# Antibody variants against cation tolerance protein CutA

The target is bacterial CutA: MENRPIIVFITAPSNEIGKKIATTLVEGKLAACVNILGPVSSIYAWEGKICDDEEVLLIAKSRSGLFENQLIPAVKAIHPYEIPEIIALPVAMGLNSYLDWVLRETETDITGSPGE

The starting antibody Fv, numbered sequentially along each chain: VH: EVQLVESGGGLVQPGGSLRLSCAASGFNLGDYIMNWVRQAPGKGLEWVGEIIDVAGVTTTHYAESVKGRFTISRDDSKNSLYLQMNSLKTEDTAVYYCARQVEITNSRGLKVFYFDPWGQGTTVTVSS VL: DIVMTQTPLSLSVTPGQPASISCKSSQSLTAGRGLIVLNWVLQKPGQSPQRLIYEGSNRFSGVPDRFSGSGSGTDFTLKISRVEAEDVGVYYCMQMGLLVTFGQGTKLEIK

Here is the predicted structure of the unmutated complex.
């Protein structure tokens, strides 16, 4: 089954932590590109209270075959939340040359790249 | 108990190369982010870099002072971390420590990262 | 890069007296949900560094209660209420919010 481009949303507690996640994903070829947007007001219920936090939103361009077993674990290894927001949407349409670039930049190396 | 032991330090001329080793015991090195930190004589601590190995994907990050000259790697079969140092300069003279990055979850469900354990260090002297 | 500035760089303290060490960062170390990415590390003479305080104020297991940390944002303080002989060494503040950087260190000596 051919892998498809996806958009991945990740919320992080600061621009600095967001940059570390983004850099880890791009250098690991788990995303072709990551936009970091902020500040974001995050309002949610947690342990019986309504919380209001300032965070940043990452928008990563990746491929679906990497999401479950590579992208999620890589983010969780450095993300300071026990339950981080890591969700994905399929790309329904896009400029074909851009989507081809996303797939090329996230191409899985079957043998792995030592030290890279 | 968990331990880290560095080796491979020594005297080397400027422009030379050296490879440091860090042997881990009491834990699987591949389950953790691993770091190198150095300390020049009479100076403070300086972070060198890290290696992140998760789900078959390896990434590394380096301090600007060593980027392009140093390479961090690991060998799971030997439970060992390595620092390959090339194009060495006199300012690279230091004690080199490896450190395991671990986490503690606070009462608010946040992971706080820190280094534990640190190795005992190995000395690199870059001198003509 | 986040620059970490410690003051003083050296202090000499009579046993039983308090000591205070300041750490200032070039950028806020308080992130969303109140996460503080600032730790303190102690290097005793002839030893490798060891953990002391995490997230600005929390002592690791085995750290005496005479050590306390405080602060948020860009300003942090480590205090020792009654300095003892085993407290000698170099104290470093350390941030882990973007890569890792240390302060210059503060050498504590007994007078």
């Amino acid at each position: 089954m051919e892998n498809r481009p996806i958009i991945v949303f990740i919320t992080a507690p600061s621009n600095e932590i967001g940059k570390k996640i983004a850099t880890t994903l791009v250098e690991g070829k788990l995303a072709a590109c990551v936009n970091i947007l902020g500040p974001v007001s995050s309002i949610y219920a947690w342990e019986g209270k309504i919380c209001d936090d300032e965070e940043v939103l990452l928008i990563a361009k990746s491929r679906s075959g990497l999401f479950e077993n590579q992208l999620i674990p890589a983010v969780k290894a450095i993300h300071p939340y026990e339950i981080p927001e890591i969700i994905a949407l399929p790309v329904a349409m896009g400029l074909n040359s851009y989507l081809d670039w996303v797939l090329r930049e996230t191409e899985t190396d079957i043998t792995g790249s030592p030290g890279e | 108990e968990v331990q880290l032991v560095e080796s491979g330090g020594g005297l080397v001329q400027p422009g030379g190369s050296l490879r440091l080793s860090c042997a881990a015991s009491g834990f699987n090195l591949g389950d953790y982010i691993m770091n190198w930190v150095r300390q020049a004589p009479g100076k403070g601590l300086e972070w060198v870099g890290e290696i992140i190995d998760v789900a078959g994907v390896t990434t590394t990050h380096y301090a600007e002072s060593v980027k392009g000259r140093f390479t961090i790697s690991r060998d799971d079969s030997k439970n060992s971390l390595y620092l390959q140092m090339n194009s060495l300069k006199t300012e690279d003279t230091a004690v080199y420590y490896c450190a395991r990055q671990v986490e503690i979850t606070n009462s608010r469900g946040l992971k706080v990262f820190y280094f534990d354990p640190w190795g005992q260090g190995t000395t690199v002297t870059v001198s003509s | 890069d986040i620059v970490m500035t410690q003051t003083p760089l050296s202090l000499s303290v009579t046993p039983g007296q308090p000591a205070s060490i300041s750490c200032k960062s070039s950028q806020s170390l308080t992130a969303g949900r109140g996460l503080i990415v600032l730790n303190w590390v102690l290097q005793k003479p002839g030893q490798s560094p060891q953990r002391l305080i995490y997230e600005g104020s929390n002592r690791f297991s085995g750290v005496p209660d005479r050590f306390s940390g405080s602060g948020s944002g860009t300003d942090f303080t480590l205090k020792i209420s009654r300095v003892e002989a085993e407290d000698v060494g170099v104290y470093y503040c350390m941030q882990m919010g973007l890569l890792v950087t240390f302060g210059q260190g503060t050498k504590l000596e007994i007078k």

All structures and binding effects described here are computed predictions, not laboratory measurements.

## The light-chain loops and heavy CDR-H2

Light Arg33 forms a salt bridge with target Glu55 and rests against Tyr81. Which way does predicted affinity move with light Arg33Lys?

It stays about level. Lysine keeps the contact with target Tyr81 and trades the salt bridge for a backbone hydrogen bond to Asp53, which may compensate. The starting design remains the running best.

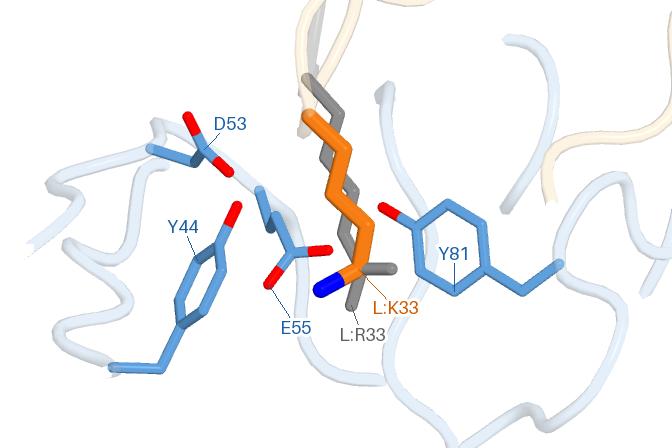
Light Arg33Lys, with the old side chain gray, the new one orange, and target Tyr44, Asp53, Glu55 and Tyr81 blue. Here and below, any dashes link polar atoms that lie close in one sampled model; some don't hold up in repeat predictions, and the text doesn't count them.

Heavy Thr59 lies against target Thr24 and Glu27. Would heavy Thr59Tyr be expected to raise or lower binding?

Lower it, most likely, so threonine stays. The ring touches target Thr24, Gly28, Leu30 and Ala74, but heavy Ala55 and Val57 lose contacts, suggesting that it crowds its own loop.

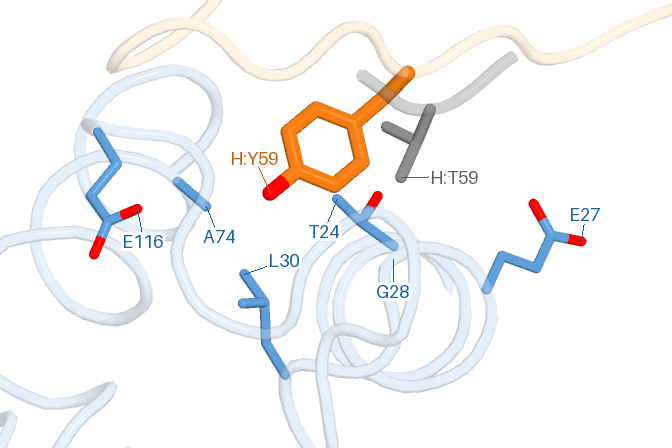
Heavy Thr59Tyr with target Thr24, Glu27, Gly28, Leu30 and Ala74.

Light Gly97, in CDR-L3, only grazes target Glu16 and Ile17. Is predicted binding increased, decreased or unchanged by light Gly97Ser?

Greatly increased, and this becomes the running best. Serine settles against target Glu16, and light Leu98 reaches target Lys19 and Lys20, although CDR-H3 loses hydrogen bonds to target Glu82. A small side chain may fill a gap and steady the loop.

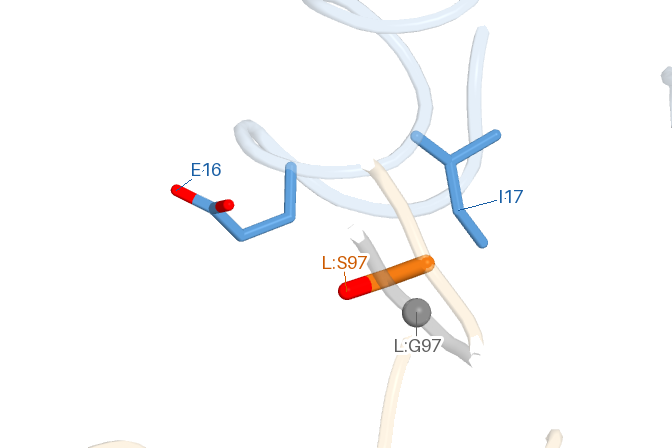
Light Gly97Ser with target Glu16 and Ile17.

Heavy Thr59 still meets the target helix at Thr24 and Glu27. Where does modelled affinity go with heavy Thr59Asn?

Downward, and the mutation is dropped. Asparagine touches target Thr24 and hydrogen-bonds to the Gly28 backbone, while heavy His61 switches its hydrogen bond from target Thr23 to Glu27. The amide may fit less well than a compact hydroxyl side chain.

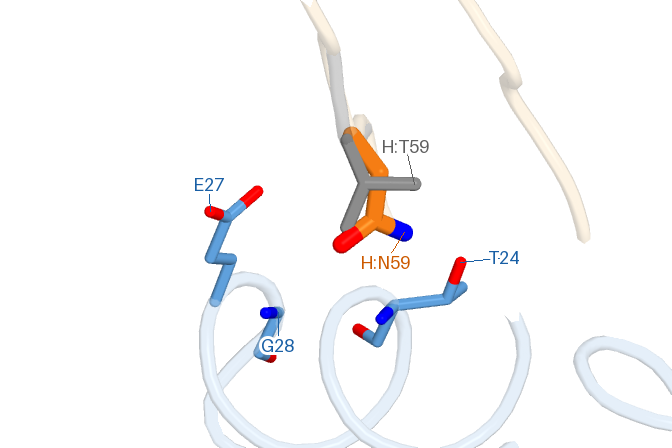
Heavy Thr59Asn with target Thr24, Glu27 and Gly28.

Light Gly32, in CDR-L1, shares a backbone-to-backbone hydrogen bond with target Pro13. Should light Gly32Val raise or lower predicted binding?

Lower it sharply, so glycine stays. Valine touches target Pro13, Asp53 and Glu55, but the hydrogen bond disappears and light Ser97 loses target Glu16. A branched side chain probably obstructs the close backbone approach that glycine allows.

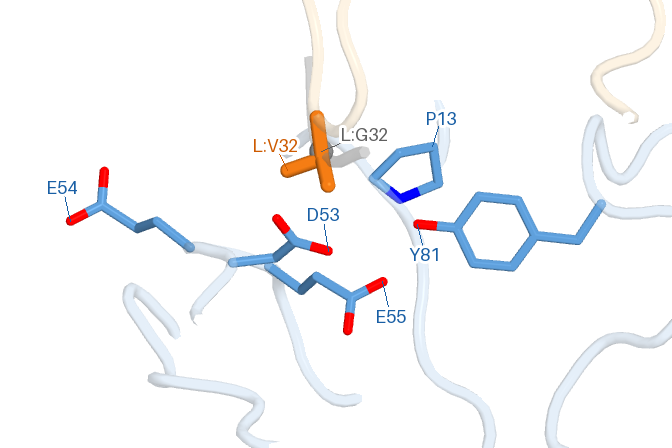
Light Gly32Val with target Pro13, Asp53 and Glu55.

Heavy Thr59 carries a hydroxyl and a methyl group beside target Thr24 and Glu27. Does heavy Thr59Ser leave computed binding increased, decreased or unchanged?

Essentially unchanged, and threonine is retained. Serine touches target Thr24 and hydrogen-bonds to its backbone, while the heavy Thr60 backbone bonds to target Glu27. Taken with tyrosine and asparagine, this suggests that the site prefers a small hydroxyl side chain, with the methyl optional.

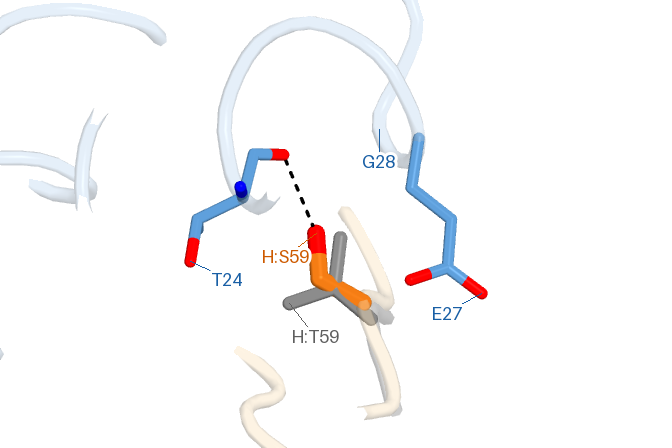
Heavy Thr59Ser with target Thr24, Glu27 and Gly28.

## Around target Pro13, Pro80 and Tyr81

Light Ala31 sits against target Pro13. Which way does predicted affinity move with light Ala31His?

It stays put, as does the running best. Histidine adds contacts with target Ser14 and Ile17, including a hydrogen bond to Ser14. The cost of shedding water from these polar groups may offset the gain.

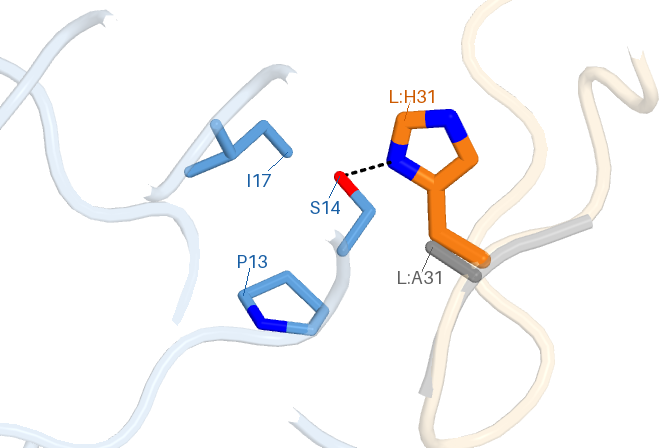
Light Ala31His with target Pro13, Ser14 and Ile17.

Light Leu35 leans on target Pro80. Would light Leu35Gly be expected to raise or lower binding?

Lower it, by a wide margin, so leucine stays. Glycine makes no lasting contact, and heavy His61 and light Ser97 lose theirs too, although CDR-H3 regains hydrogen bonds to target Glu82. Leucine against the proline ring probably provides a hydrophobic anchor for the wider interface.

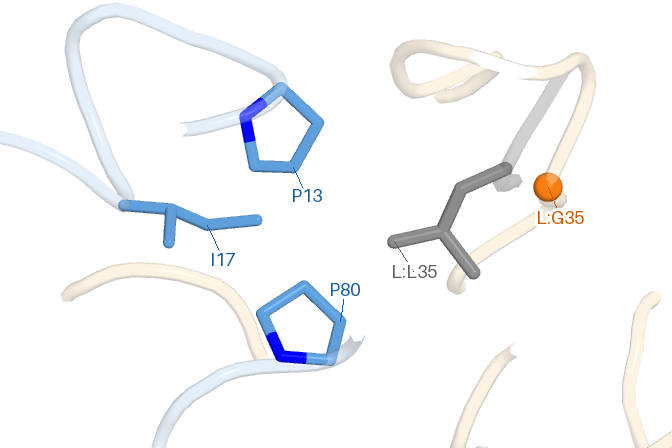
Light Leu35Gly with target Pro13, Ile17 and Pro80.

Heavy Leu110, in CDR-H3, lies against target Tyr81. Is modelled binding increased, decreased or unchanged by heavy Leu110Ala?

Decreased, and leucine is kept. Alanine merely brushes target Pro80. Heavy Thr105 gains a hydrogen bond to target Glu82, but heavy Glu103 also comes near that like charge. Lost hydrophobic contact is the likely cause, perhaps compounded by repulsion.

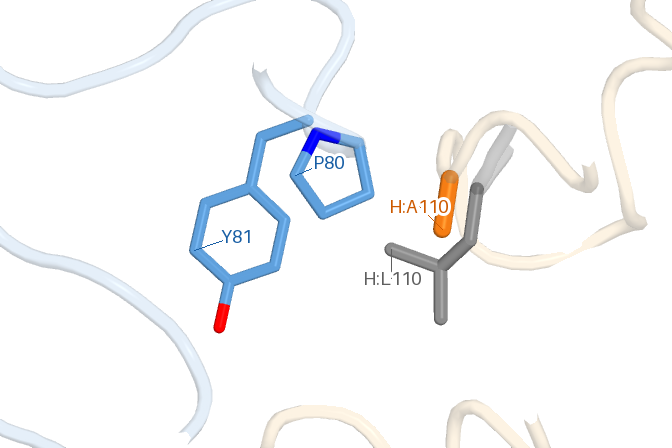
Heavy Leu110Ala with target Pro80 and Tyr81.

## Along the target helix from Glu16 to Thr24

Light Leu98 touches target Glu16, Lys19 and Lys20. In which direction does predicted affinity move with light Leu98Phe?

Upward, and the mutation joins light Gly97Ser in the running best. The ring lies over target Lys19, Lys20 and Thr23, while heavy His61 loses its hydrogen bond to that threonine. A broad aromatic face probably covers the nonpolar stems of the lysines better.

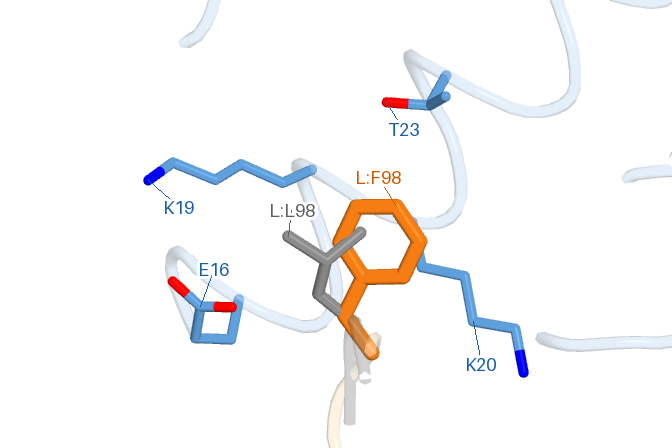
Light Leu98Phe with target Glu16, Lys19, Lys20 and Thr23.

Light Gln27 scarcely reaches target Glu16. Relative to the running best, should light Gln27Arg raise or lower computed binding?

Neither, so glutamine stays. Arginine forms a salt bridge with target Glu16, and heavy Thr105 bonds to target Glu82. Ion pairs exposed to water often contribute little, which may be the case here.

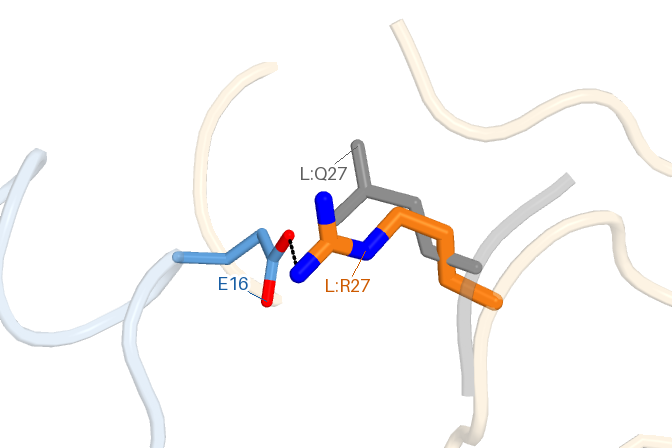
Light Gln27Arg with target Glu16.

Heavy Ile52, in CDR-H2, makes only glancing contact with target Lys20, Thr24 and Ile78. Does heavy Ile52Glu increase predicted binding, decrease it or leave it unchanged?

It decreases it and is set aside. Glutamate skims target Thr24, Ala74, Ala77 and Ile78 without forming a salt bridge, and heavy Ala55 and Thr59 lose contacts. An unpaired charge is probably costly beside this largely nonpolar patch.

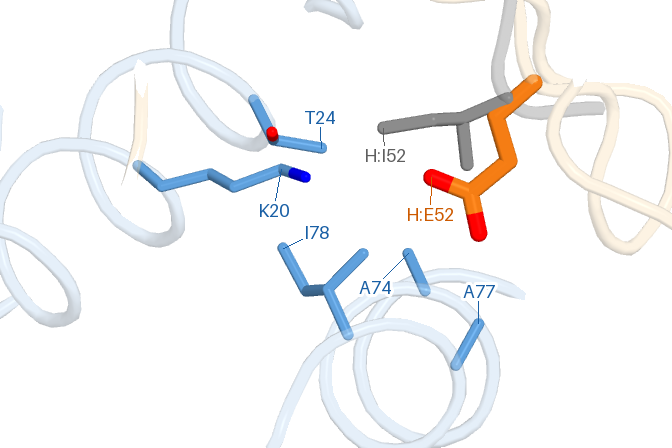
Heavy Ile52Glu with target Lys20, Thr24, Ala74, Ala77 and Ile78.

## The contacts of CDR-L1, CDR-H3 and CDR-L3

Light Ala31 still rests on target Pro13. Where does modelled affinity go with light Ala31Tyr?

Nowhere much, and alanine remains. Like histidine, tyrosine spans target Pro13, Ser14 and Ile17, so the position appears to accommodate rings without rewarding them.

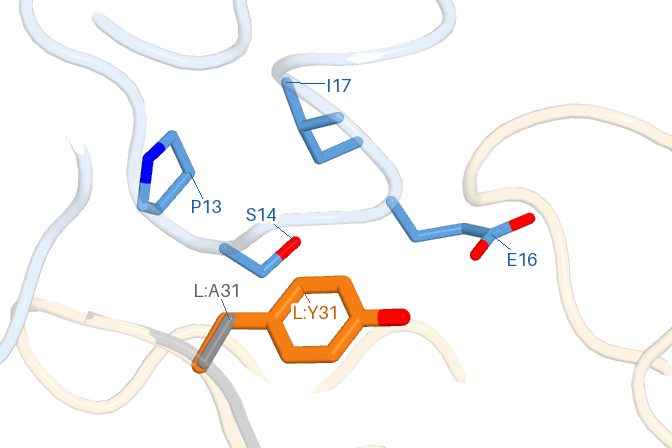
Light Ala31Tyr with target Pro13, Ser14 and Ile17.

At this step, light Arg33 hydrogen-bonds to target Tyr44, touches Asp53 and Tyr81, and pairs with Glu55. Would light Arg33Lys be expected to raise or lower binding in this setting?

Neither, most likely, and arginine is retained. Lysine keeps the interactions with target Tyr44 and Tyr81 but loses Asp53 and Glu55. As in the first step, the salt bridge seems dispensable.

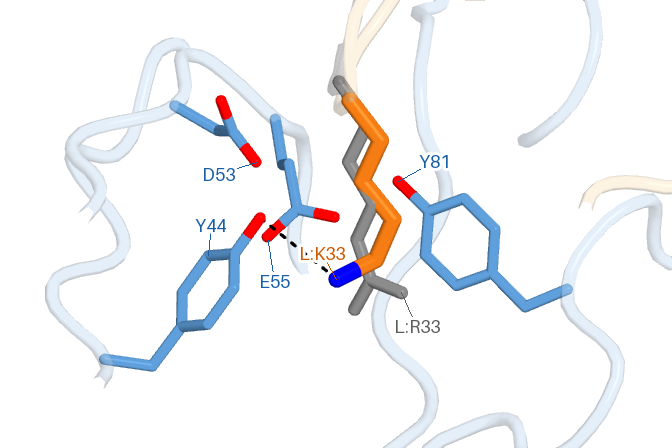
Light Arg33Lys with target Tyr44, Asp53, Glu55 and Tyr81.

Heavy Lys111 hydrogen-bonds to the target backbone at Lys76 and His79, and lies against target Pro80, bonding with it backbone to backbone. Is predicted binding increased, decreased or unchanged by heavy Lys111Arg?

About unchanged, so lysine stays. Arginine reproduces all these contacts, suggesting that either long, positive side chain can serve the backbone carbonyls here.

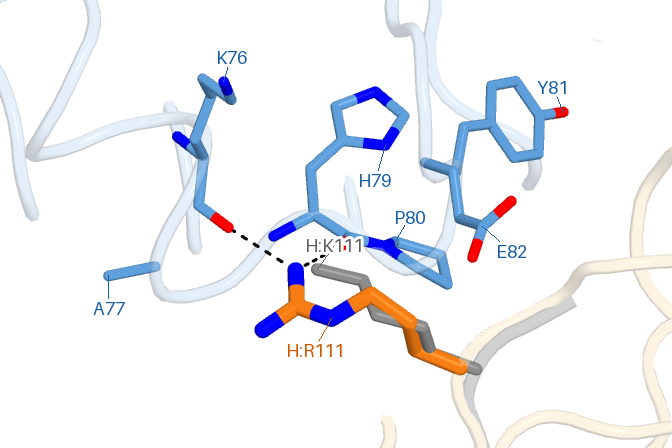
Heavy Lys111Arg with target Lys76, His79 and Pro80.

Light Ser97 nestles against target Glu16. Which way does computed affinity move with light Ser97Arg?

Steeply downward, so serine is kept. Arginine still touches target Glu16 and adds a hydrogen bond to Ser14, while light Ile2 loses target Glu16 and CDR-H3 regains bonds to target Glu82. These contacts do not explain so large a drop, though arginine may be too bulky for the site.

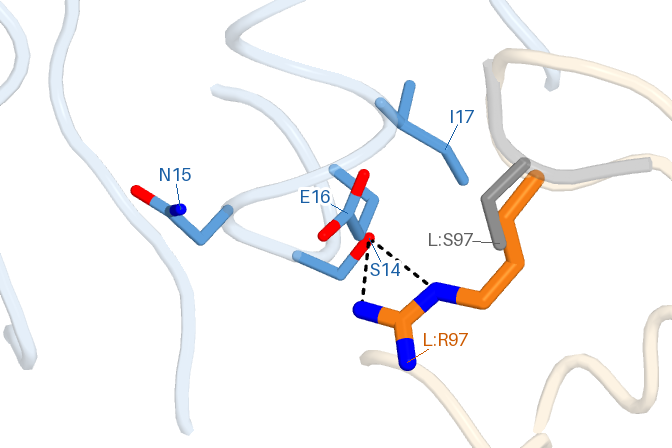
Light Ser97Arg with target Ser14, Asn15, Glu16 and Ile17.

Light Phe98 covers target Lys19, Lys20 and Thr23. Should light Phe98Trp raise or lower predicted binding?

Neither, and phenylalanine stays. Tryptophan keeps those contacts and extends to target Glu16, but the smaller ring apparently covers the useful surface already.

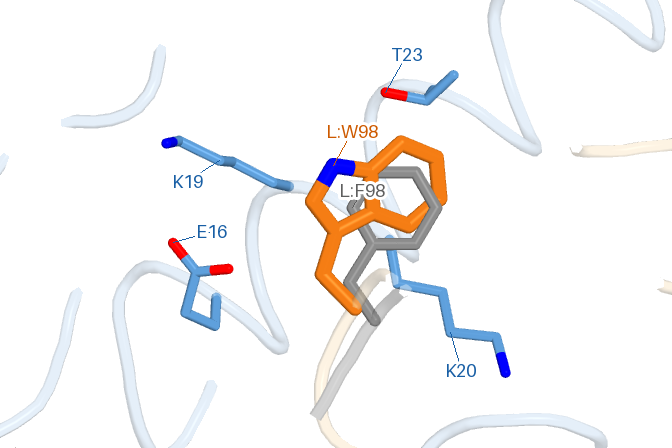
Light Phe98Trp with target Glu16, Lys19, Lys20 and Thr23.

## The whole interface

The best design overall carries light Gly97Ser and Leu98Phe and is predicted to bind far better than the start: VH: EVQLVESGGGLVQPGGSLRLSCAASGFNLGDYIMNWVRQAPGKGLEWVGEIIDVAGVTTTHYAESVKGRFTISRDDSKNSLYLQMNSLKTEDTAVYYCARQVEITNSRGLKVFYFDPWGQGTTVTVSS VL: DIVMTQTPLSLSVTPGQPASISCKSSQSLTAGRGLIVLNWVLQKPGQSPQRLIYEGSNRFSGVPDRFSGSGSGTDFTLKISRVEAEDVGVYYCMQMSFLVTFGQGTKLEIK

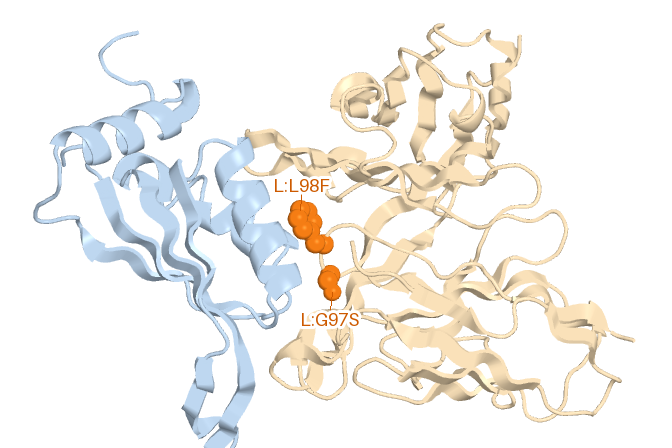
The final complex, with the target pale blue, the binder pale orange, and the side chains changed by light Gly97Ser and Leu98Phe as orange spheres.

Along the CutA helix from Glu16 to Thr23, the predictions favor serine at light 97 and an aromatic ring at light 98. They also favor glycine at light 32 for its backbone bond to target Pro13, and leucines at light 35 and heavy 110 against target Pro80 and Tyr81. Heavy 59 does best with threonine or serine, while lysine and arginine serve about equally at light 33 and heavy 111.

The predictions disfavor added bulk at light 32 or heavy 59, arginine at light 97, trimming either leucine, and a negative charge at heavy 52. Extra contacts from light 27 or 31 bring no clear predicted benefit: against this target, a side chain that fits its site appears to matter more than an added hydrogen bond or salt bridge.